Nanobody variants against a Pseudoalteromonas sigma 54 modulation protein

The target was the sigma 54 modulation protein / S30EA ribosomal protein from Pseudoalteromonas, possibly a single domain of it. The binder was a 122-residue nanobody (VHH).

Target sequence: MKLNLRMTGKALGSVAKAKISKMISTQLAKYVTNIRKVKVHIDDVPSKLHGTLTQCSIEVLLPGLPSISVKAKGKNLAQAISRAVSNSETVLTQKLY

Starting nanobody: DVQLVESGGGLVQPGGSLRLSCAASGFTSSIYNEGWFRQAPGKEREFIGAIYVNGGSTWYAYSEKGRFTISRDNSKNTLYLQMNSLRPEDTAVYYCAAILLNRRRGTYILYWGQGTLVTVSS

Backbone model:
């Protein structure tokens, strides 16, 4: 499994990126062993109540099958990632192949 | 895009029944399946069950004990959850979810409703 992590408007150090990538890869590997690639995009999005929220988008590329795309928002990076991973697990577990 | 709006939540006594509704609007022809989840205070979101839009086949979480029934009215694009014999531990925010298949992009996309609160209490 290869994972690409991008952040818009903010840069993470390589250690932080590696930790986040490992956490996401570990969680998704529980459900599918044939994941070709995971694309993760993190950006800030406006919110009328909170000014700015963090959004995490995850796309999971599966050979020979439709990809899976989810988004989640959170007050911080960890919350947005956790919610997006949970959404990915929902699609992977609810889909009958 | 699809919007999902849950309704029918409220206060009910133990042993009572409720029917929740989830109305879908927007690109509803792309909906592949729909399902119900719940989240009790301090707990993780829990899968209840789901239905395929085509054919109407349902499936339920292994822990579900036959008290809940999922159905769908395809002409109204509305998902239902019939809950019977309710218990205090069923108190939660109930969410509907839809998985769309975007055939042009080759992508399954997950959408959530806003949730409706069910409180089961004497």
């Amino acid at each position: 499994m290869k994972l690409n992590l991008r952040m818009t408007g903010k840069a993470l150090g390589s250690v932080a990126k590696a930790k986040i990538s490992k956490m996401i890869s570990t969680q998704l590997a529980k459900y599918v062993t044939n994941i070709r690639k995971v694309k993760v995009h993190i950006d800030d999005v406006p919110s009328k109540l909170h000014g700015t929220l963090t959004q995490c988008s995850i796309e999971v590329l599966l050979p020979g099958l439709p990809s899976i795309s989810v988004k989640a928002k959170g007050k911080n990076l960890a919350q947005a990632i956790s919610r997006a991973v949970s959404n990915s697990e929902t699609v992977l577990t609810q889909k009958l192949y | 895009d699809v919007q999902l709006v849950e309704s029918g939540g409220g206060l009910v006594q133990p042993g009572g029944s409720l029917r929740l509704s989830c109305a879908a609007s927007g690109f509803t022809s792309s909906i592949y399946n729909e399902g119900w989840f719940r989240q009790a205070p301090g707990k993780e979101r829990e899968f209840i069950g789901a239905i395929y839009v085509n054919g109407g086949s349902t499936w339920y979480a292994y822990s579900e004990k036959g008290r809940f029934t999922i159905s769908r009215d395809n002409s109204k694009n509305t998902l239902y959850l019939q809950m019977n014999s309710l218990r205090p531990e069923d108190t939660a925010v109930y969410y509907c979810a839809a998985i769309l298949l975007n055939r042009r992009r080759g992508t399954y996309i997950l959408y959530w409703g806003q949730g409706t609160l069910v409180t089961v209490s004497s």

The site comprised a target loop (G64 to P66), the strand after it (S67 to V70) and a helix face (N87, T90, V91, Q94, K95). Numbering is sequential along each chain, with no antibody scheme. None of these nanobodies was made or assayed, so all structures and outcomes are predictions.

In the starting design, CDR3 residues G106 to Y108 ran along the target strand, and the binder's L101 rested on target P66. Binder I99 and L110 met the helix, together with F37, F47 and W112 from the framework and W59 from CDR2. Each mutant was built on and compared with the baseline, meaning the best design up to that point.

1. I99E with T107R was predicted to bind worse. Binder I99 had packed against target V91, while T107 hydrogen-bonded to target S67 and touched S69. The mutant could not be placed reliably. A carboxylate beside the nonpolar valine may have been costly, but neither change was isolated.

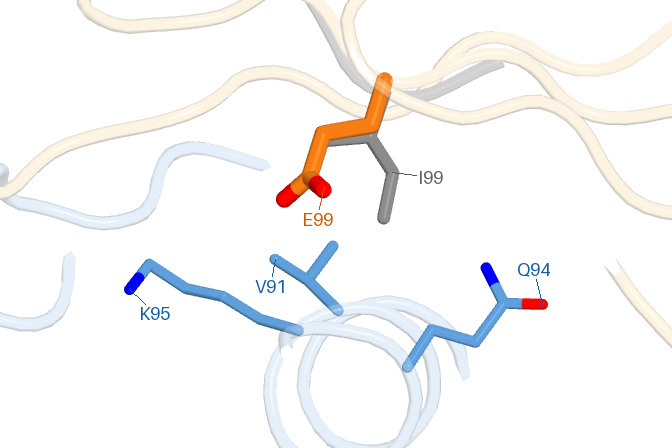
I99E overlaid on the baseline pose near target V91, Q94 and K95, with the old side chain gray, the new one orange and target residues blue. Only one of the repeated predictions is pictured each time, with dashes for its possible hydrogen bonds; some don't hold up in repeat predictions, and the text doesn't count them.

2. Y52R with L110F gave a predicted loss. Binder Y52 in CDR2 had only grazed target Q94 and L96, whereas L110 sat against N87, T90 and V91 on the helix. No dependable pose emerged. The phenyl ring may have been too bulky there, although the arginine could also have contributed.

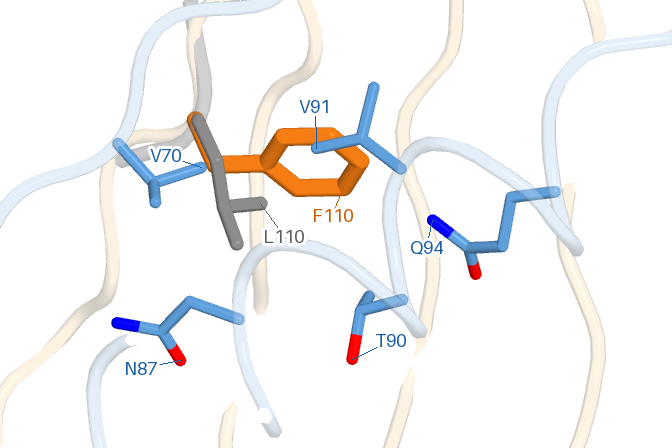
L110F superimposed on the baseline pose, with target V70, N87, T90, V91 and Q94.

3. T107E was predicted to be neutral and was not kept. Threonine had hydrogen-bonded to target S67 and packed against S69; glutamate reversed those roles and came close to target E59. Staying in contact with both serines may have offset the repulsion between like charges.

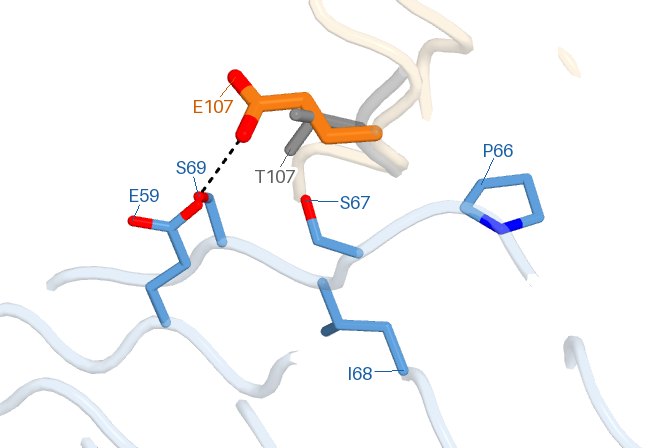
T107E with target E59 and P66 to S69.

4. A50Y with Y52L left predicted binding about the same, and the baseline stood. Binder position 50 only brushed target Q94 as either alanine or tyrosine, and L52 gave up the marginal contacts with Q94 and L96. These CDR2 positions appeared to contribute little.

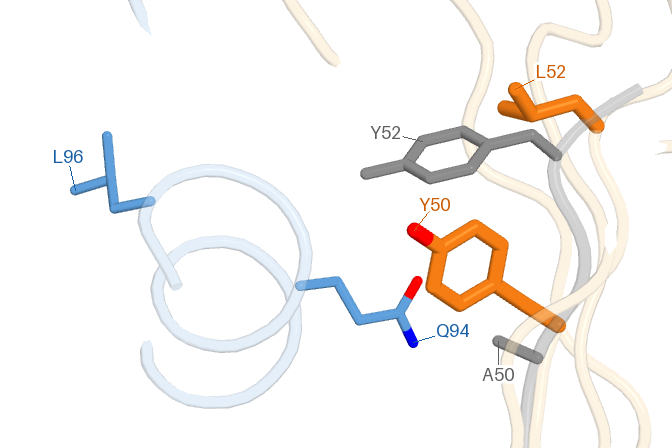
A50Y and Y52L with target Q94 and L96.

5. L110D was computed to be unfavorable. Leucine had covered target N87, T90 and V91, and with aspartate the binding mode became uncertain. A short, charged side chain is costly to strip of water and was probably a poor partner for the methyl groups of T90 and V91.

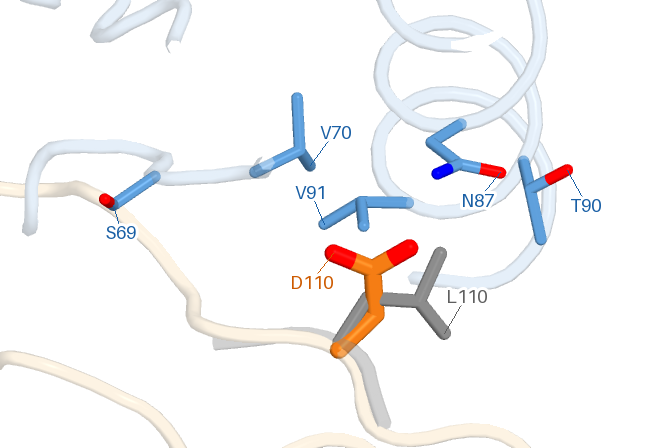
L110D laid onto the baseline pose, with target S69, V70, N87, T90 and V91.

6. The mutant carrying Y52V and T107L was predicted to bind more weakly. Binder Y52 had been peripheral, while T107 hydrogen-bonded to target S67, which a leucine side chain cannot do. Leucine may have suited the polar strand poorly, but without a trustworthy pose the cause stayed open.

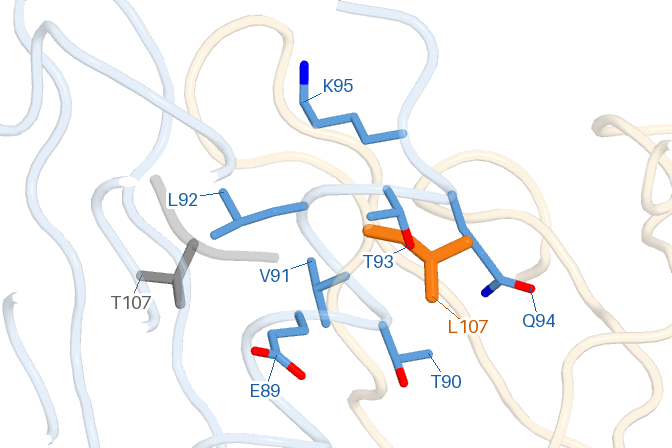
T107L overlaid on the baseline pose, with target E89 to K95 drawn.

7. Y52F with L101K was predicted to be deleterious. The first change removed a hydroxyl at the rim of the interface, and the second put a charge where binder L101 had lain against target P66. Losing that nonpolar contact was a plausible cause, though the mutant's placement was too uncertain to confirm it.

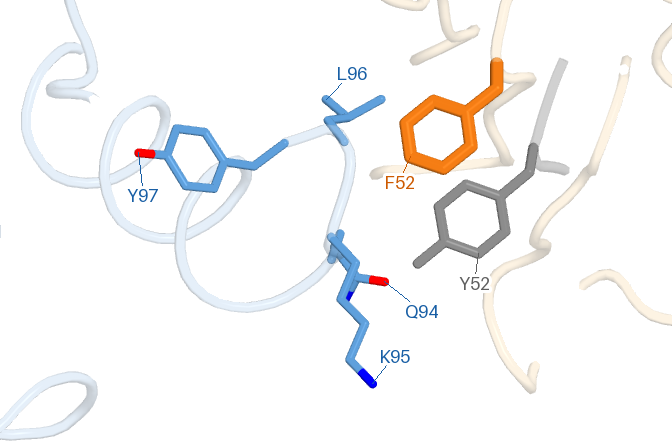
Y52F with target Q94, K95, L96 and Y97.

8. Combining I99F and T107Y produced a predicted loss. Aromatic rings replaced the binder's isoleucine on target V91 and its threonine on S67 and S69, and no convincing complex resulted. Crowding against the helix was possible, but the two effects could not be separated.

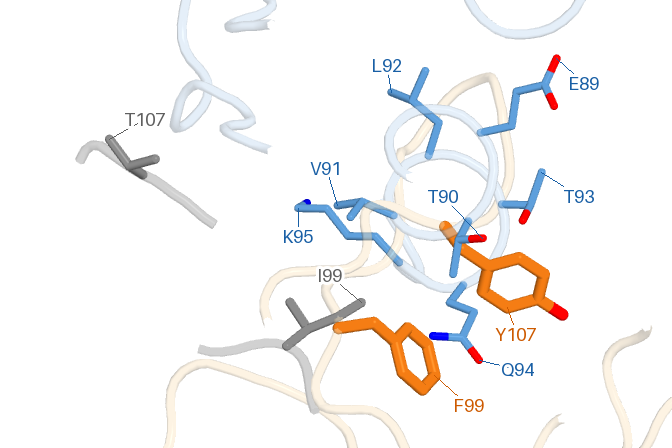
T107Y and I99F superimposed on the baseline pose, with target E89 to K95.

9. Y32D was predicted to bind better and became the baseline. The CDR1 tyrosine had made no consistent contact, whereas aspartate formed a salt bridge with target K95. Binder I99 also gained packing against that lysine. K95 thus had partners for both its charged tip and its aliphatic stem, which likely explained the gain.

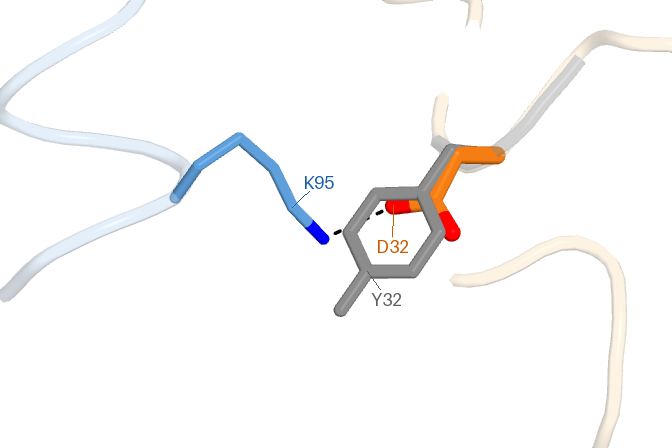
Y32D with target K95.

10. G106R was computed to be favorable and was carried forward. Arginine kept the main-chain pairing with target S67, although another hydrogen bond from the backbone at 106 to that serine disappeared. Binder T107 also went from hydrogen-bonding with S67 to packing against it. These contacts did not clearly explain the gain; replacing a flexible glycine may have steadied CDR3.

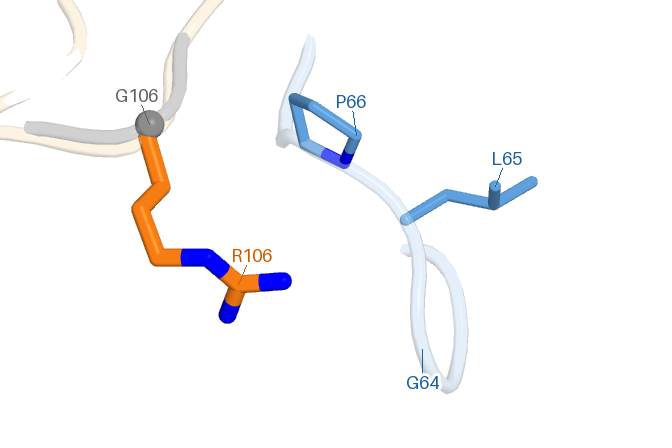
G106R with target G64, L65 and P66.

11. I99V was predicted to bind far worse. Isoleucine had packed against target V91, and with valine the nanobody had no well-defined placement. Valine is similarly branched and nonpolar but one carbon smaller, which suggested that the position needed isoleucine's full reach.

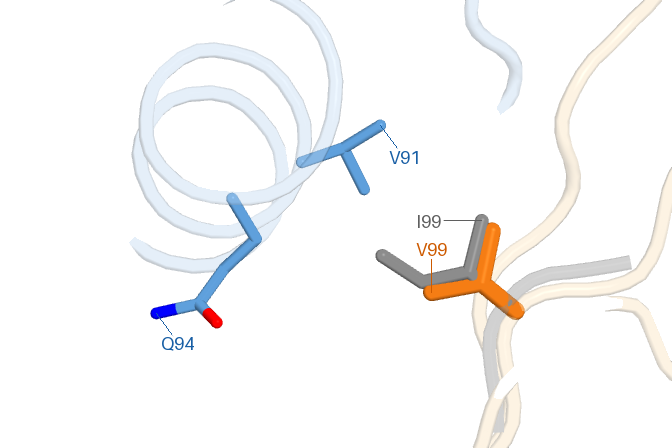
I99V with target V91 and Q94.

12. T107S with I109S gave a predicted gain, and both entered the baseline. Binder T107 had touched target S67, I68 and S69, while serine touched only S67. Position 109 stayed at the fringe of S69. The backbone of binder R106 recovered its hydrogen bond to S67, so the loop may have settled better along the strand, through either change or both.

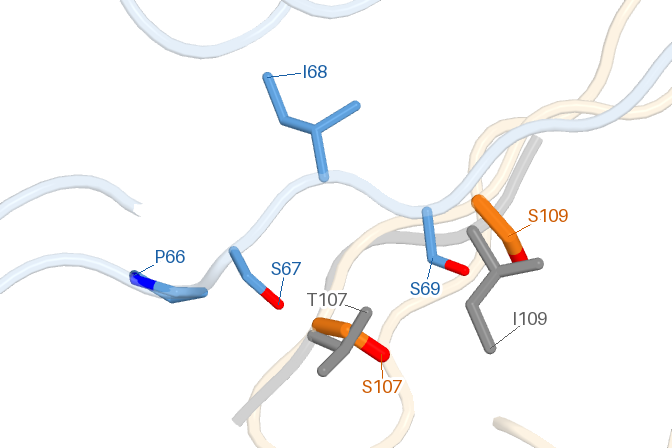
T107S and I109S with target P66 to S69.

13. With N33T and S107Y, the nanobody was predicted to bind more tightly, and both were kept. Binder N33 had scarcely reached target K95, but threonine hydrogen-bonded to it. Y107 spread its packing from S67 to S69, as a broad ring lying over a strand can. Either new contact could have supplied the benefit.

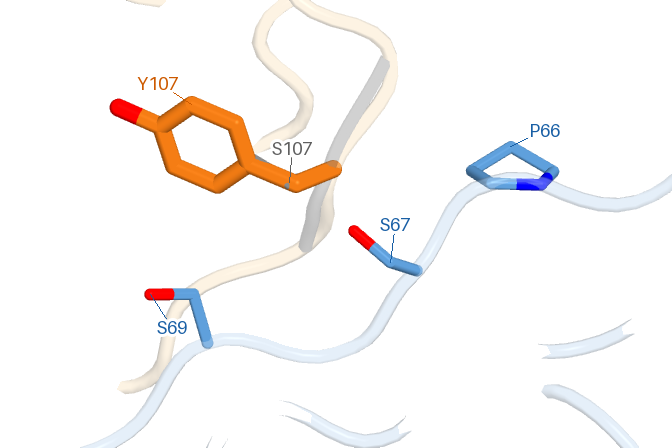
S107Y with target P66, S67 and S69.

14. I99L with Y108R brought a large predicted loss. In this baseline, binder I99 lay against target Q94 and K95, while Y108 contacted P66, V91 and K95 and paired its backbone with S67 and S69. The mutant had no reliable pose. Altered branching at 99 may have spoiled the fit, and arginine may have been repelled by K95.

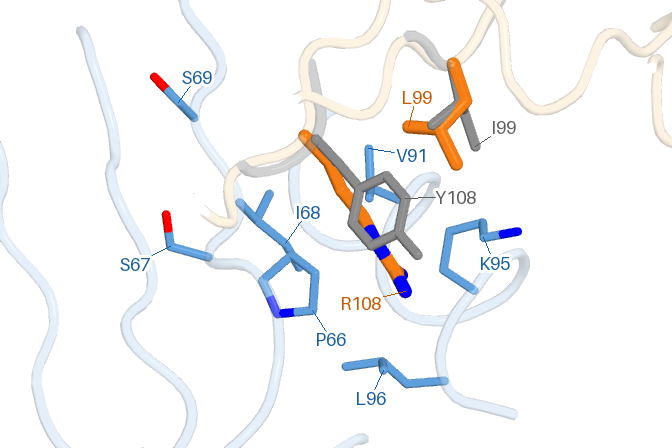
Y108R and I99L laid onto the baseline pose, with target P66 to S69, V91, K95 and L96.

15. Y108E with L110A was predicted to bind far more weakly. The pair removed the binder's ring between target P66, V91 and K95 and shortened the side chain covering N87, T90 and V91. No credible complex was found, probably because so much nonpolar packing went at once.

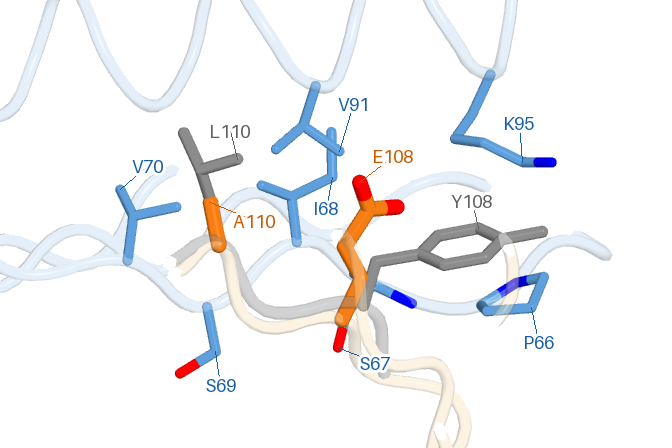
Y108E and L110A overlaid on the baseline pose, with target P66 to V70, V91 and K95.

16. Y107L was computed to be unfavorable. Leucine still touched target S67 and S69, but binder R106 lost a backbone hydrogen bond to S67. The branched aliphatic group may have sat on the serines differently from the flat ring, shifting the neighboring backbone.

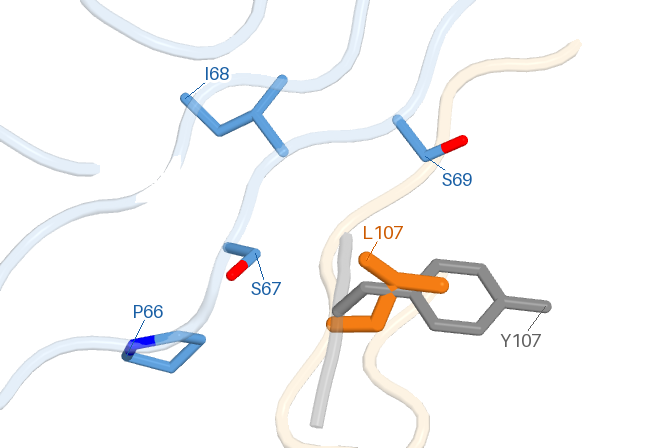
Y107L with target P66, S67, I68 and S69.

17. Y108L was predicted to bind worse. Leucine preserved the backbone pairing with target S67 and S69 and the packing on V91 and K95, but no longer reached P66. Target K95 also lost its hydrogen bond with binder T33 and its contact with I99. The tyrosine ring therefore seemed to bridge loop and helix while holding the lysine near its other partners.

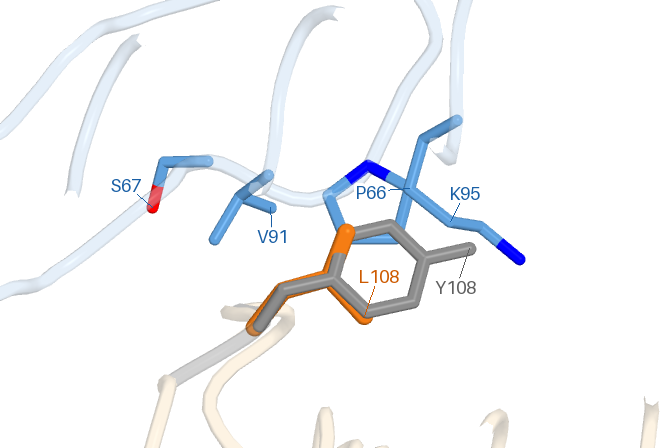
Y108L with target P66, S67, V91 and K95.

18. N54A with Y107R was predicted to be neutral and was not adopted. Binder position 54 had no lasting target contact in either form. R107 kept the packing on target S69 but not on S67, while binder R106 gained contact with P66, perhaps in compensation.

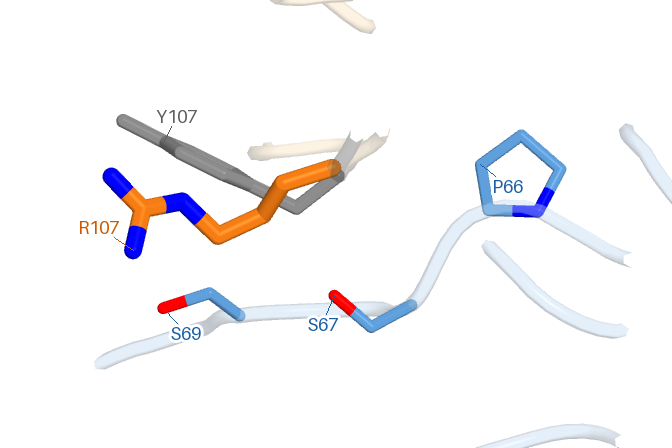
Y107R with target P66, S67 and S69.

The best design overall was mutant 13, which carried Y32D, N33T, G106R, T107Y and I109S relative to the start. It was predicted to bind far better than the starting nanobody, and its interface was modelled with confidence.

Final nanobody: DVQLVESGGGLVQPGGSLRLSCAASGFTSSIDTEGWFRQAPGKEREFIGAIYVNGGSTWYAYSEKGRFTISRDNSKNTLYLQMNSLRPEDTAVYYCAAILLNRRRRYYSLYWGQGTLVTVSS

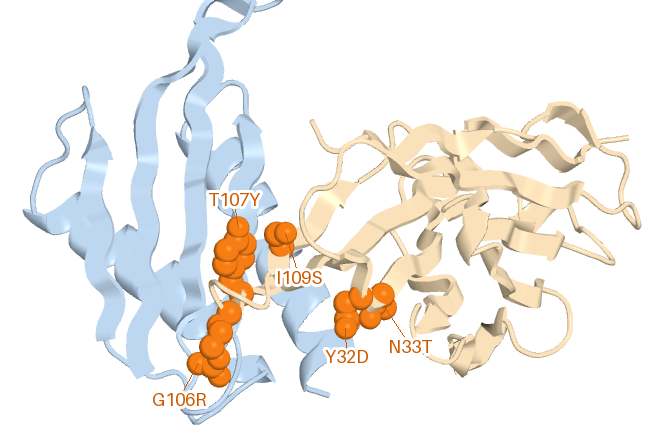
The whole final complex, with the target pale blue, the binder pale orange and the side chains that differ from the start as orange spheres.

The predictions favored a binder that paired its CDR3 backbone with target S67 and S69 and laid closely fitting side chains on the helix and loop. Single changes supported isoleucine at binder position 99, tyrosine at 108 and leucine at 110. Binder L101 on target P66, F47 and W59 on Q94, and W112 on N87 completed the interface, though none was varied alone. Around target K95, the predictions favored an acidic residue at binder position 32 and possibly a hydrogen-bonding threonine at 33, which arrived only as part of a pair.

Along the strand, arginine was preferred to glycine at binder position 106. Position 107 accepted several polar side chains, and tyrosine was predicted to be better there than leucine. Serine suited 109, though its own effect was unknown, and the CDR2 changes offered no predicted gain. The changes to avoid were shortening I99, replacing the ring of Y108 and putting an acidic residue at 110; every paired change involving 99, 101, 108 or 110 was also computed to be unfavorable.